Mutations in a minibinder directed at an Aeromonas Lar family protein

The target was a restriction alleviation protein of the Lar family from Aeromonas.

Target sequence: MRKKDVSLKPNAIVTPCPQCGNNTDFRVVAERVAVDGCEVYVECCCGFDPTAENTDYRLEDAMGYVDLGNIQQALRCWNEALAHTVVIH

Starting binder sequence: SRELVMKMRGRIVKDKEGERRILDIILVKENGKYDLIIKIYDENGKFLKRIIYKNMSEEDVEKKIREYLNQ

Computed backbone of the complex, before any changes:
Amino acid sequence: MRKKDVSLKPNAIVTPCPQCGNNTDFRVVAERVAVDGCEVYVECCCGFDPTAENTDYRLEDAMGYVDLGNIQQALRCWNEALAHTVVIH
Amino acid sequence: SRELVMKMRGRIVKDKEGERRILDIILVKENGKYDLIIKIYDENGKFLKRIIYKNMSEEDVEKKIREYLNQ
């Protein structure tokens, strides 16, 4: 398992974490799920992971590198997973 | 600190339009208040929607859960 802390600019296009409101400090996780496959996803620094209930929203990558390209794609997946979450205060 | 208080999985209900839905209900306590998380799936188990109610009182949680389960 690989993990990399990522700090985003305040104007980055990222859906804020619905648990804590965070939109800057994330962790990109690469988890091996097969001999030739990893799932790459984003979790908030508070631990929230919107892809836990549906791993179809995770990036599939054979090597599981946490490079800039995979970070950008995983953030897109974070936004897509959260498009189906509603927060009521 | 967040504390998992309750987790119900696989509750079958009907929505307002009469469609069958599967609900997961998660209740978390934090700082004397509750977050209520409702996960909604279609009858085939496909994830549809997550609703998070923040900072609820215990009374409001009980009322909301009853509403979801009595649909």

All structures and binding effects described here were predicted by computation, and none is an experimental finding.

The first step combined p.Arg2Leu, p.Leu48Gly and p.Tyr53Phe in the binder, and modelling suggested poorer binding. Arg2, in a loop, had hydrogen-bonded to target Gln19. On the binder's fourth strand, Leu48 had grazed target His84 and Tyr53 had rested against target Ile88. The variant could not be placed reliably on the target. Leucine's side chain cannot replace arginine's hydrogen bond, and glycine tends to weaken a strand, but no single mutation could be blamed.

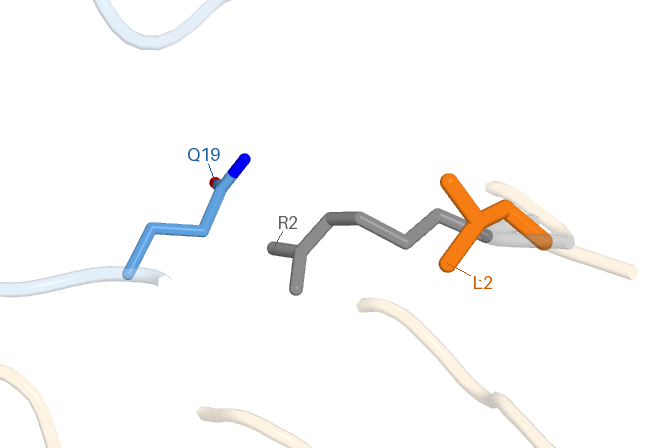
The p.Arg2Leu site, with the variant laid onto the earlier pose, the old side chain in gray, the new one in orange and target Gln19 in blue. In every panel, a dashed line is a polar contact in that particular model; the discussion ignores those that don't recur across predictions.

With p.Lys49Ile installed in the starting design, the prediction was for an inferior binder. Lys49, on the fourth strand, had lain against target Val86. Isoleucine would ordinarily suit both a strand and a valine neighbor, yet no dependable bound arrangement emerged, and the old contact did not explain why.

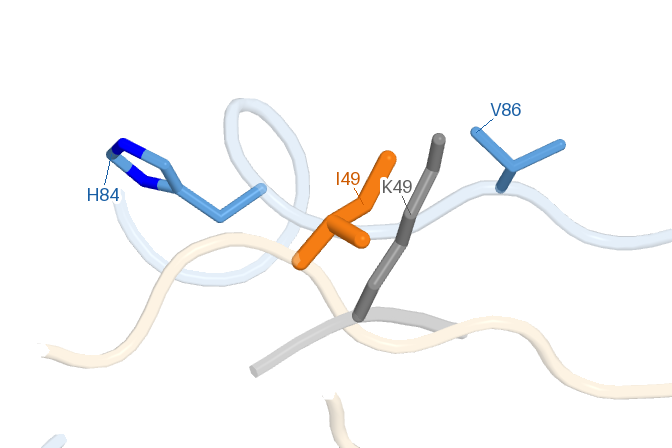
The p.Lys49Ile site beside target His84 and Val86.

The computed effect of p.Lys33Arg was about neutral, and it was not kept. Neither side chain at this third-strand position touched the target consistently, and both carried a positive charge. Elsewhere, binder Arg2 stopped packing against target Gln19, at no evident cost.

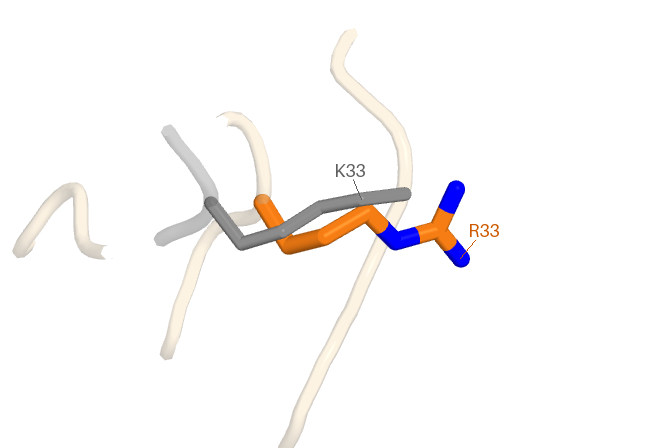
The p.Lys33Arg site, with no target residue near enough to draw.

The sequence containing p.Lys54Leu was predicted to bind more loosely than the starting design. Lys54, on the fourth strand, had hydrogen-bonded to the backbone of target Gln19, touched target Val87 and His89, and paired its own backbone with that of target Ile88. The variant had no convincing placement. This interface may have depended on the bond to Gln19, which a leucine side chain could not supply.

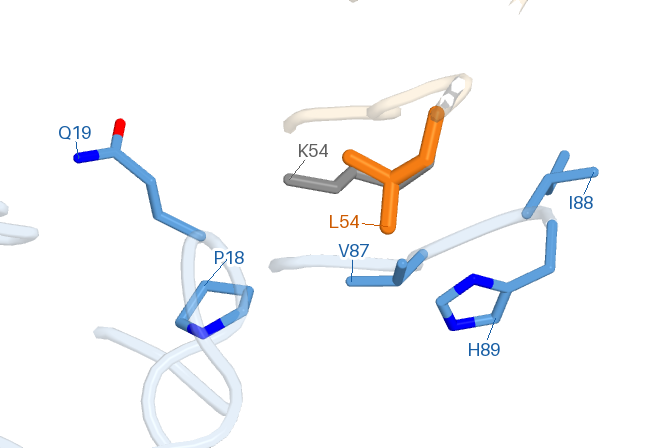
The p.Lys54Leu variant laid onto the earlier pose, near target Gln19, Val87, Ile88 and His89.

Grafting p.Arg20Glu onto the starting design loosened its predicted grip. Arg20, on the second strand, had made no lasting contact with the target, so no lost interaction accounted for the variant's uncertain position. The charge reversal may have acted indirectly.

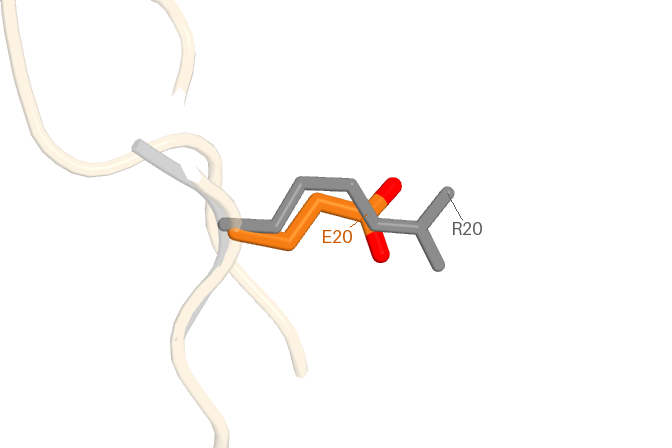
The p.Arg20Glu variant laid onto the earlier pose, with no target residue in drawing range.

Modelling p.Phe47Leu, p.Ile51Tyr and p.Tyr53Phe together suggested poorer binding, and the starting design again stayed in place. The binder's loop residue Phe47 had brushed target Asn54 and His84, while its Ile51 and Tyr53 had both leaned on target Ile88. Changing both partners of that isoleucine may have spoiled the fit, but the variant gave no trustworthy complex and the three effects could not be separated.

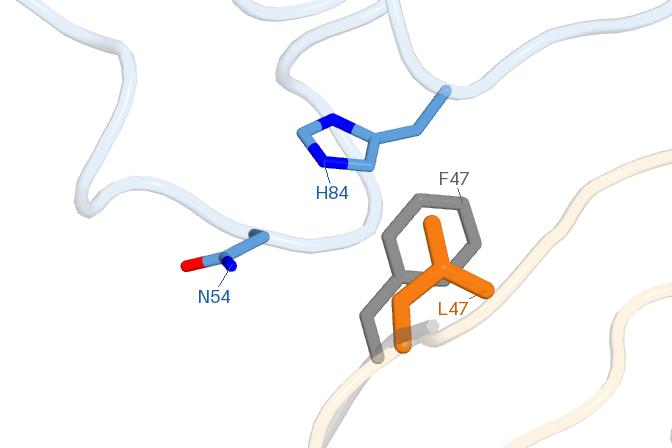
The p.Phe47Leu site, laid onto the earlier pose beside target Asn54 and His84.

With p.Val28Lys, p.Arg50Leu and p.Ile51Leu installed, the design was predicted to be a superior binder, and it became the best design so far. On the second strand, where Val28 had lacked a steady partner, Lys28 formed a salt bridge with target Glu53. On the fourth, Leu50 gave up the arginine's salt bridge to that glutamate and its hydrogen bond to target Thr85, but still packed against Thr85 and kept the backbone hydrogen bonds to target His84 and Val86. Leu51 lay against target Val86, whereas Ile51 had met Ile88.

The surrounding contacts shifted as well. Binder Ile37 came against target Glu53, and binder Phe47 against target Tyr57. Binder Lys39 exchanged its salt bridge and packing with Glu53 for a hydrogen bond to that residue's backbone, and binder Arg2 ceased to pack against target Gln19. Plausibly, supplying the positive charge from the second strand allowed the fourth to present a more hydrophobic surface, although the gain could be credited only to the three mutations together.

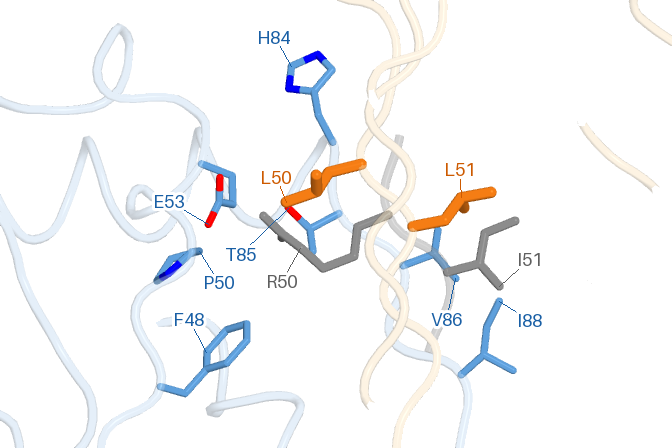
The p.Arg50Leu and p.Ile51Leu sites among target residues including Glu53, His84, Thr85, Val86 and Ile88.

The computed effect of p.Leu50Tyr on this new design was strongly unfavorable. Leu50 had sat against target Thr85 while its backbone bonded to target His84 and Val86. With tyrosine there, the binder found no well-defined position. Arginine and leucine had both fitted, so the broad, rigid ring may have been what disturbed the pairing of the two backbones.

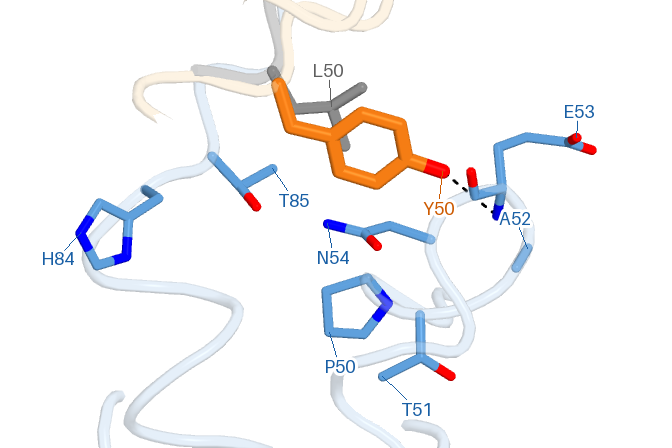
The p.Leu50Tyr site near target Pro50 through Asn54, His84 and Thr85.

The sequence containing p.Ile26Val was expected to bind more loosely than the best design so far. At this second-strand position, isoleucine and valine alike only skimmed target Glu53. The smaller side chain may have filled the space less well, but the contacts showed no clear cause.

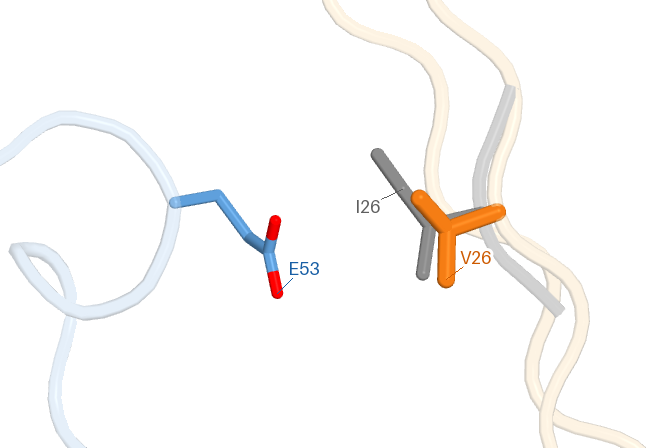
The p.Ile26Val site beside target Glu53.

Grafting p.Lys7Leu, p.Leu51Gly and p.Tyr53Phe onto the best design so far greatly loosened its modelled grip. Lys7, on the first strand, had formed a salt bridge with target Glu53, Leu51 had covered target Val86, and Tyr53 had met target Ile88. No reliable complex was obtained. The loss of a complementary charge and the loss of a hydrophobic strand residue were both plausible causes, and the part played by the missing tyrosine hydroxyl could not be isolated.

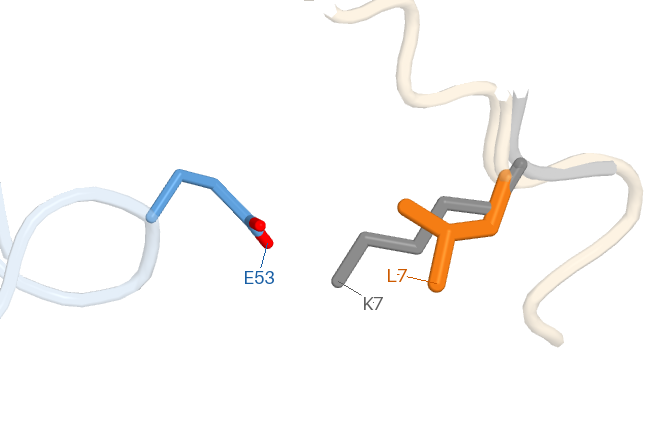
The p.Lys7Leu site, laid onto the earlier pose beside target Glu53.

With p.Leu69Glu installed, the prediction was for a roughly equivalent binder, and the mutation was not carried forward. This position lay in the binder's helix, where neither residue engaged the target steadily. Binder Lys39 gained packing against target Glu53, without apparent benefit.

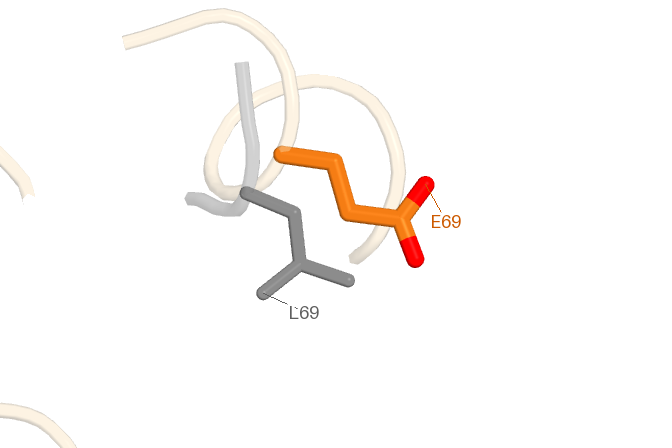
The p.Leu69Glu site, with no target residue close enough to show.

The next step returned to p.Lys54Leu, and its computed effect was favorable, making this the best design so far. Leucine replaced the lysine's hydrogen bond to target Gln19 with packing against the same residue, while preserving the contact with target Val87 and the backbone bond to target Ile88. The same mutation had been unfavorable in the starting design. Perhaps the changes at binder positions 28, 50 and 51 had secured the interface enough for nonpolar packing here to be worth more than a polar bond.

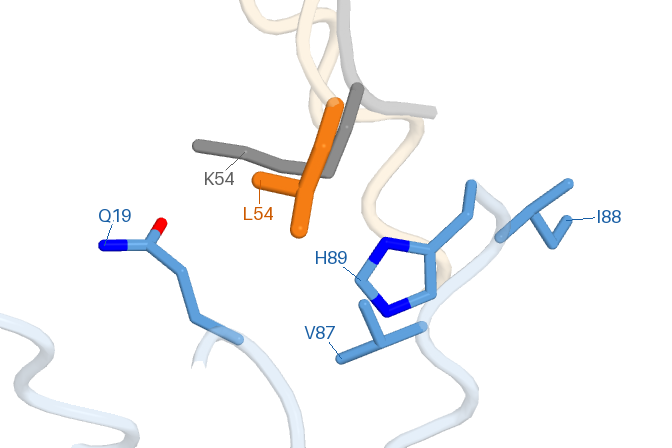
The p.Lys54Leu site with target Gln19, Val87, Ile88 and His89.

Modelling p.Lys49Arg suggested essentially unchanged binding, so lysine was retained. In the best design so far, Lys49 had made only glancing contact with target His84 and Val86. Arginine kept the charge and lay more fully against Val86, but that contact alone was evidently not enough to matter.

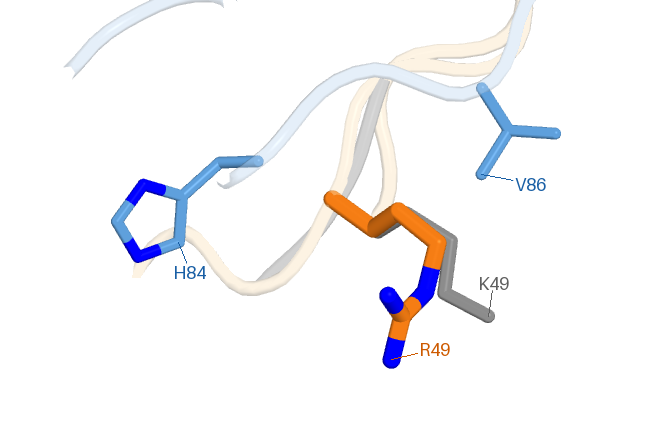
The p.Lys49Arg site beside target His84 and Val86.

With p.Phe47Trp installed, the design was predicted to be a far inferior binder. Tryptophan packed against target Tyr57 and His84, as phenylalanine had, but binder Lys39 lost its contact with target Asn54. The larger ring in this loop may have displaced its surroundings, although the visible change was modest for so large a penalty.

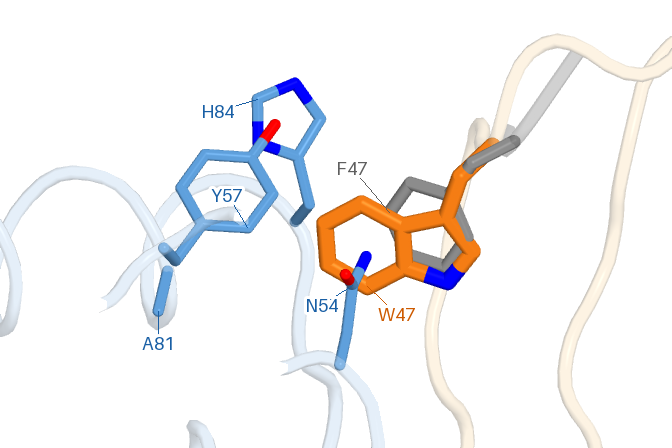
The p.Phe47Trp site with target Asn54, Tyr57, Ala81 and His84.

The computed effect of p.Lys39His was strongly unfavorable. From the third strand, Lys39 had hydrogen-bonded to the backbone of target Glu53 and lain along both Glu53 and Asn54. The histidine variant could not be positioned with confidence. Being shorter and mostly uncharged, histidine probably could not reach and hold this target loop in the same way.

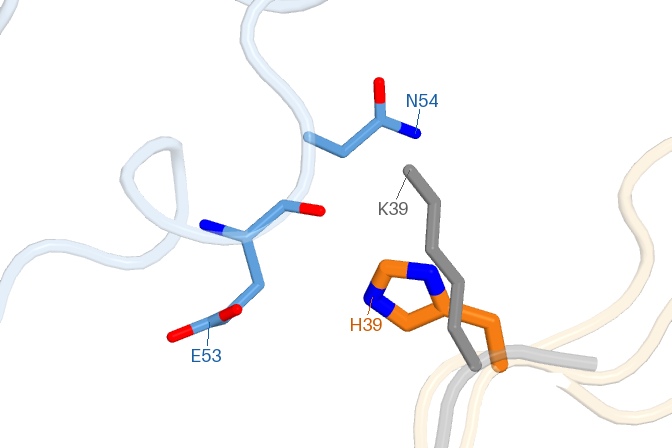
The p.Lys39His site beside target Glu53 and Asn54.

The sequence containing p.Lys39Arg was predicted to bind more loosely than the best design so far. Arginine kept the hydrogen bond to the backbone of target Glu53 and added a salt bridge to its side chain, but lost the lysine's packing against Glu53 and Asn54. A close fit to the loop therefore seemed to count for more here than another charge pair.

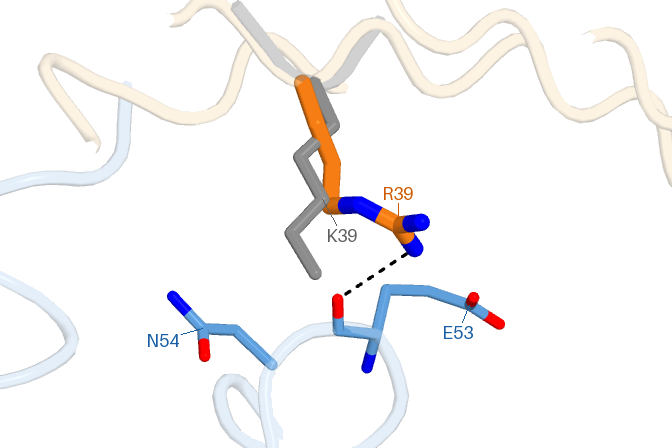
The p.Lys39Arg site beside target Glu53 and Asn54.

Grafting p.Ile26Met onto the best design so far loosened its predicted grip. Ile26 by now packed against target Glu53, and methionine did likewise, but the salt bridge from binder Lys7 to that glutamate disappeared. Since a smaller and a longer side chain had both fared worse, isoleucine's shape may have helped to seat the glutamate among its partners.

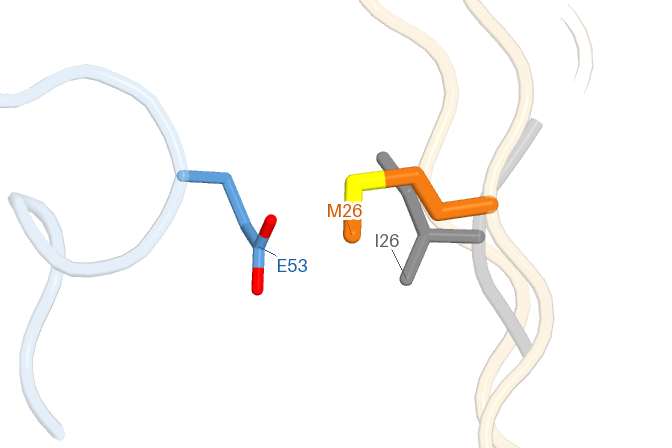
The p.Ile26Met site beside target Glu53.

Modelling p.Lys49Asp suggested much poorer binding. Lys49 had touched target His84 and Val86 only lightly, yet the variant had no credible bound arrangement. The harm probably came from what was introduced, since aspartate is poorly suited to strands and would hold a charge close to the backbone beside a nonpolar valine.

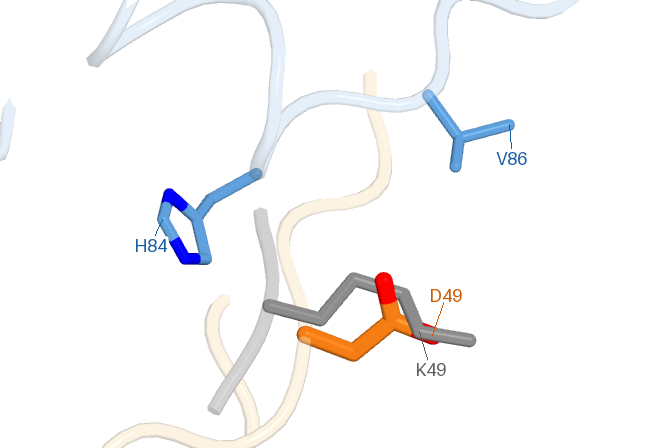
The p.Lys49Asp variant laid onto the earlier pose, beside target His84 and Val86.

With p.Lys49Ile installed in the best design so far, the prediction was for a superior binder, and the mutation was kept. Isoleucine packed against target Val86, which lysine had merely brushed. Arginine had made that contact without benefit, so the gain may have come from a branched, nonpolar side chain that also favored the strand. The advantage depended on context, because the same mutation had weakened predicted binding in the starting design.

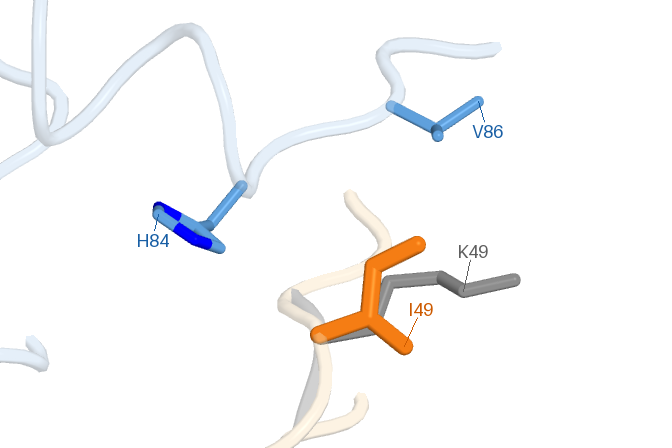
The p.Lys49Ile site with target His84 and Val86.

That design was the best overall. It carried p.Val28Lys, p.Lys49Ile, p.Arg50Leu, p.Ile51Leu and p.Lys54Leu, had a confidently modelled interface, and was predicted to bind far better than the starting design.

Final binder sequence: SRELVMKMRGRIVKDKEGERRILDIILKKENGKYDLIIKIYDENGKFLILLIYLNMSEEDVEKKIREYLNQ

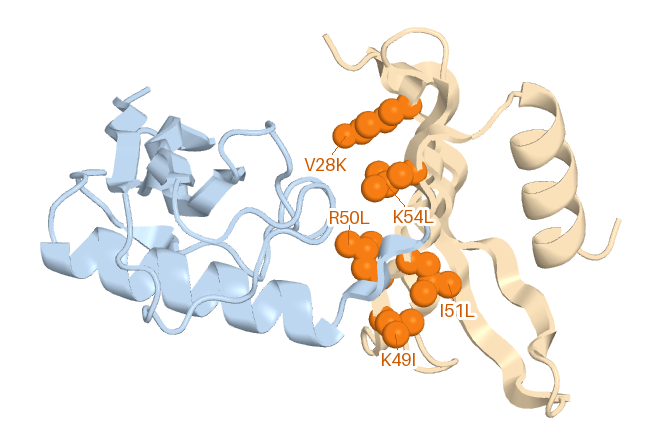
The whole final complex, with the target in pale blue, the binder in pale orange and the side chains that differ from the start as orange spheres.

The predictions favored a binder whose fourth strand paired with the target's C-terminal segment, through backbone hydrogen bonds from binder positions 50, 52 and 54 to target His84, Val86 and Ile88. The preferred side chains along this strand were largely hydrophobic. Ile49 and Leu51 met target Val86, Leu50 met target Thr85, Ile52 met target Phe48, Thr85 and Val87, Tyr53 met target Ile88, and Leu54 met target Gln19 and Val87. Binder Ile49 and Leu54 helped only in designs that already carried Lys28, Leu50 and Leu51.

They also favored enclosing target Glu53, with salt bridges from binder Lys7 and Lys28, packing from binder Ile26 and Ile37, and a hydrogen bond to its backbone from binder Lys39. Nearby, binder Phe47 supplied a ring of suitable size for target Tyr57 and His84. The binder residues most clearly to be avoided were tryptophan at 47, aspartate at 49, tyrosine at 50 and histidine at 39, followed by arginine at 39 and valine or methionine at 26. Glycine in the fourth strand and phenylalanine at 53 appeared only in combinations predicted to bind less well, so their individual costs remained unknown.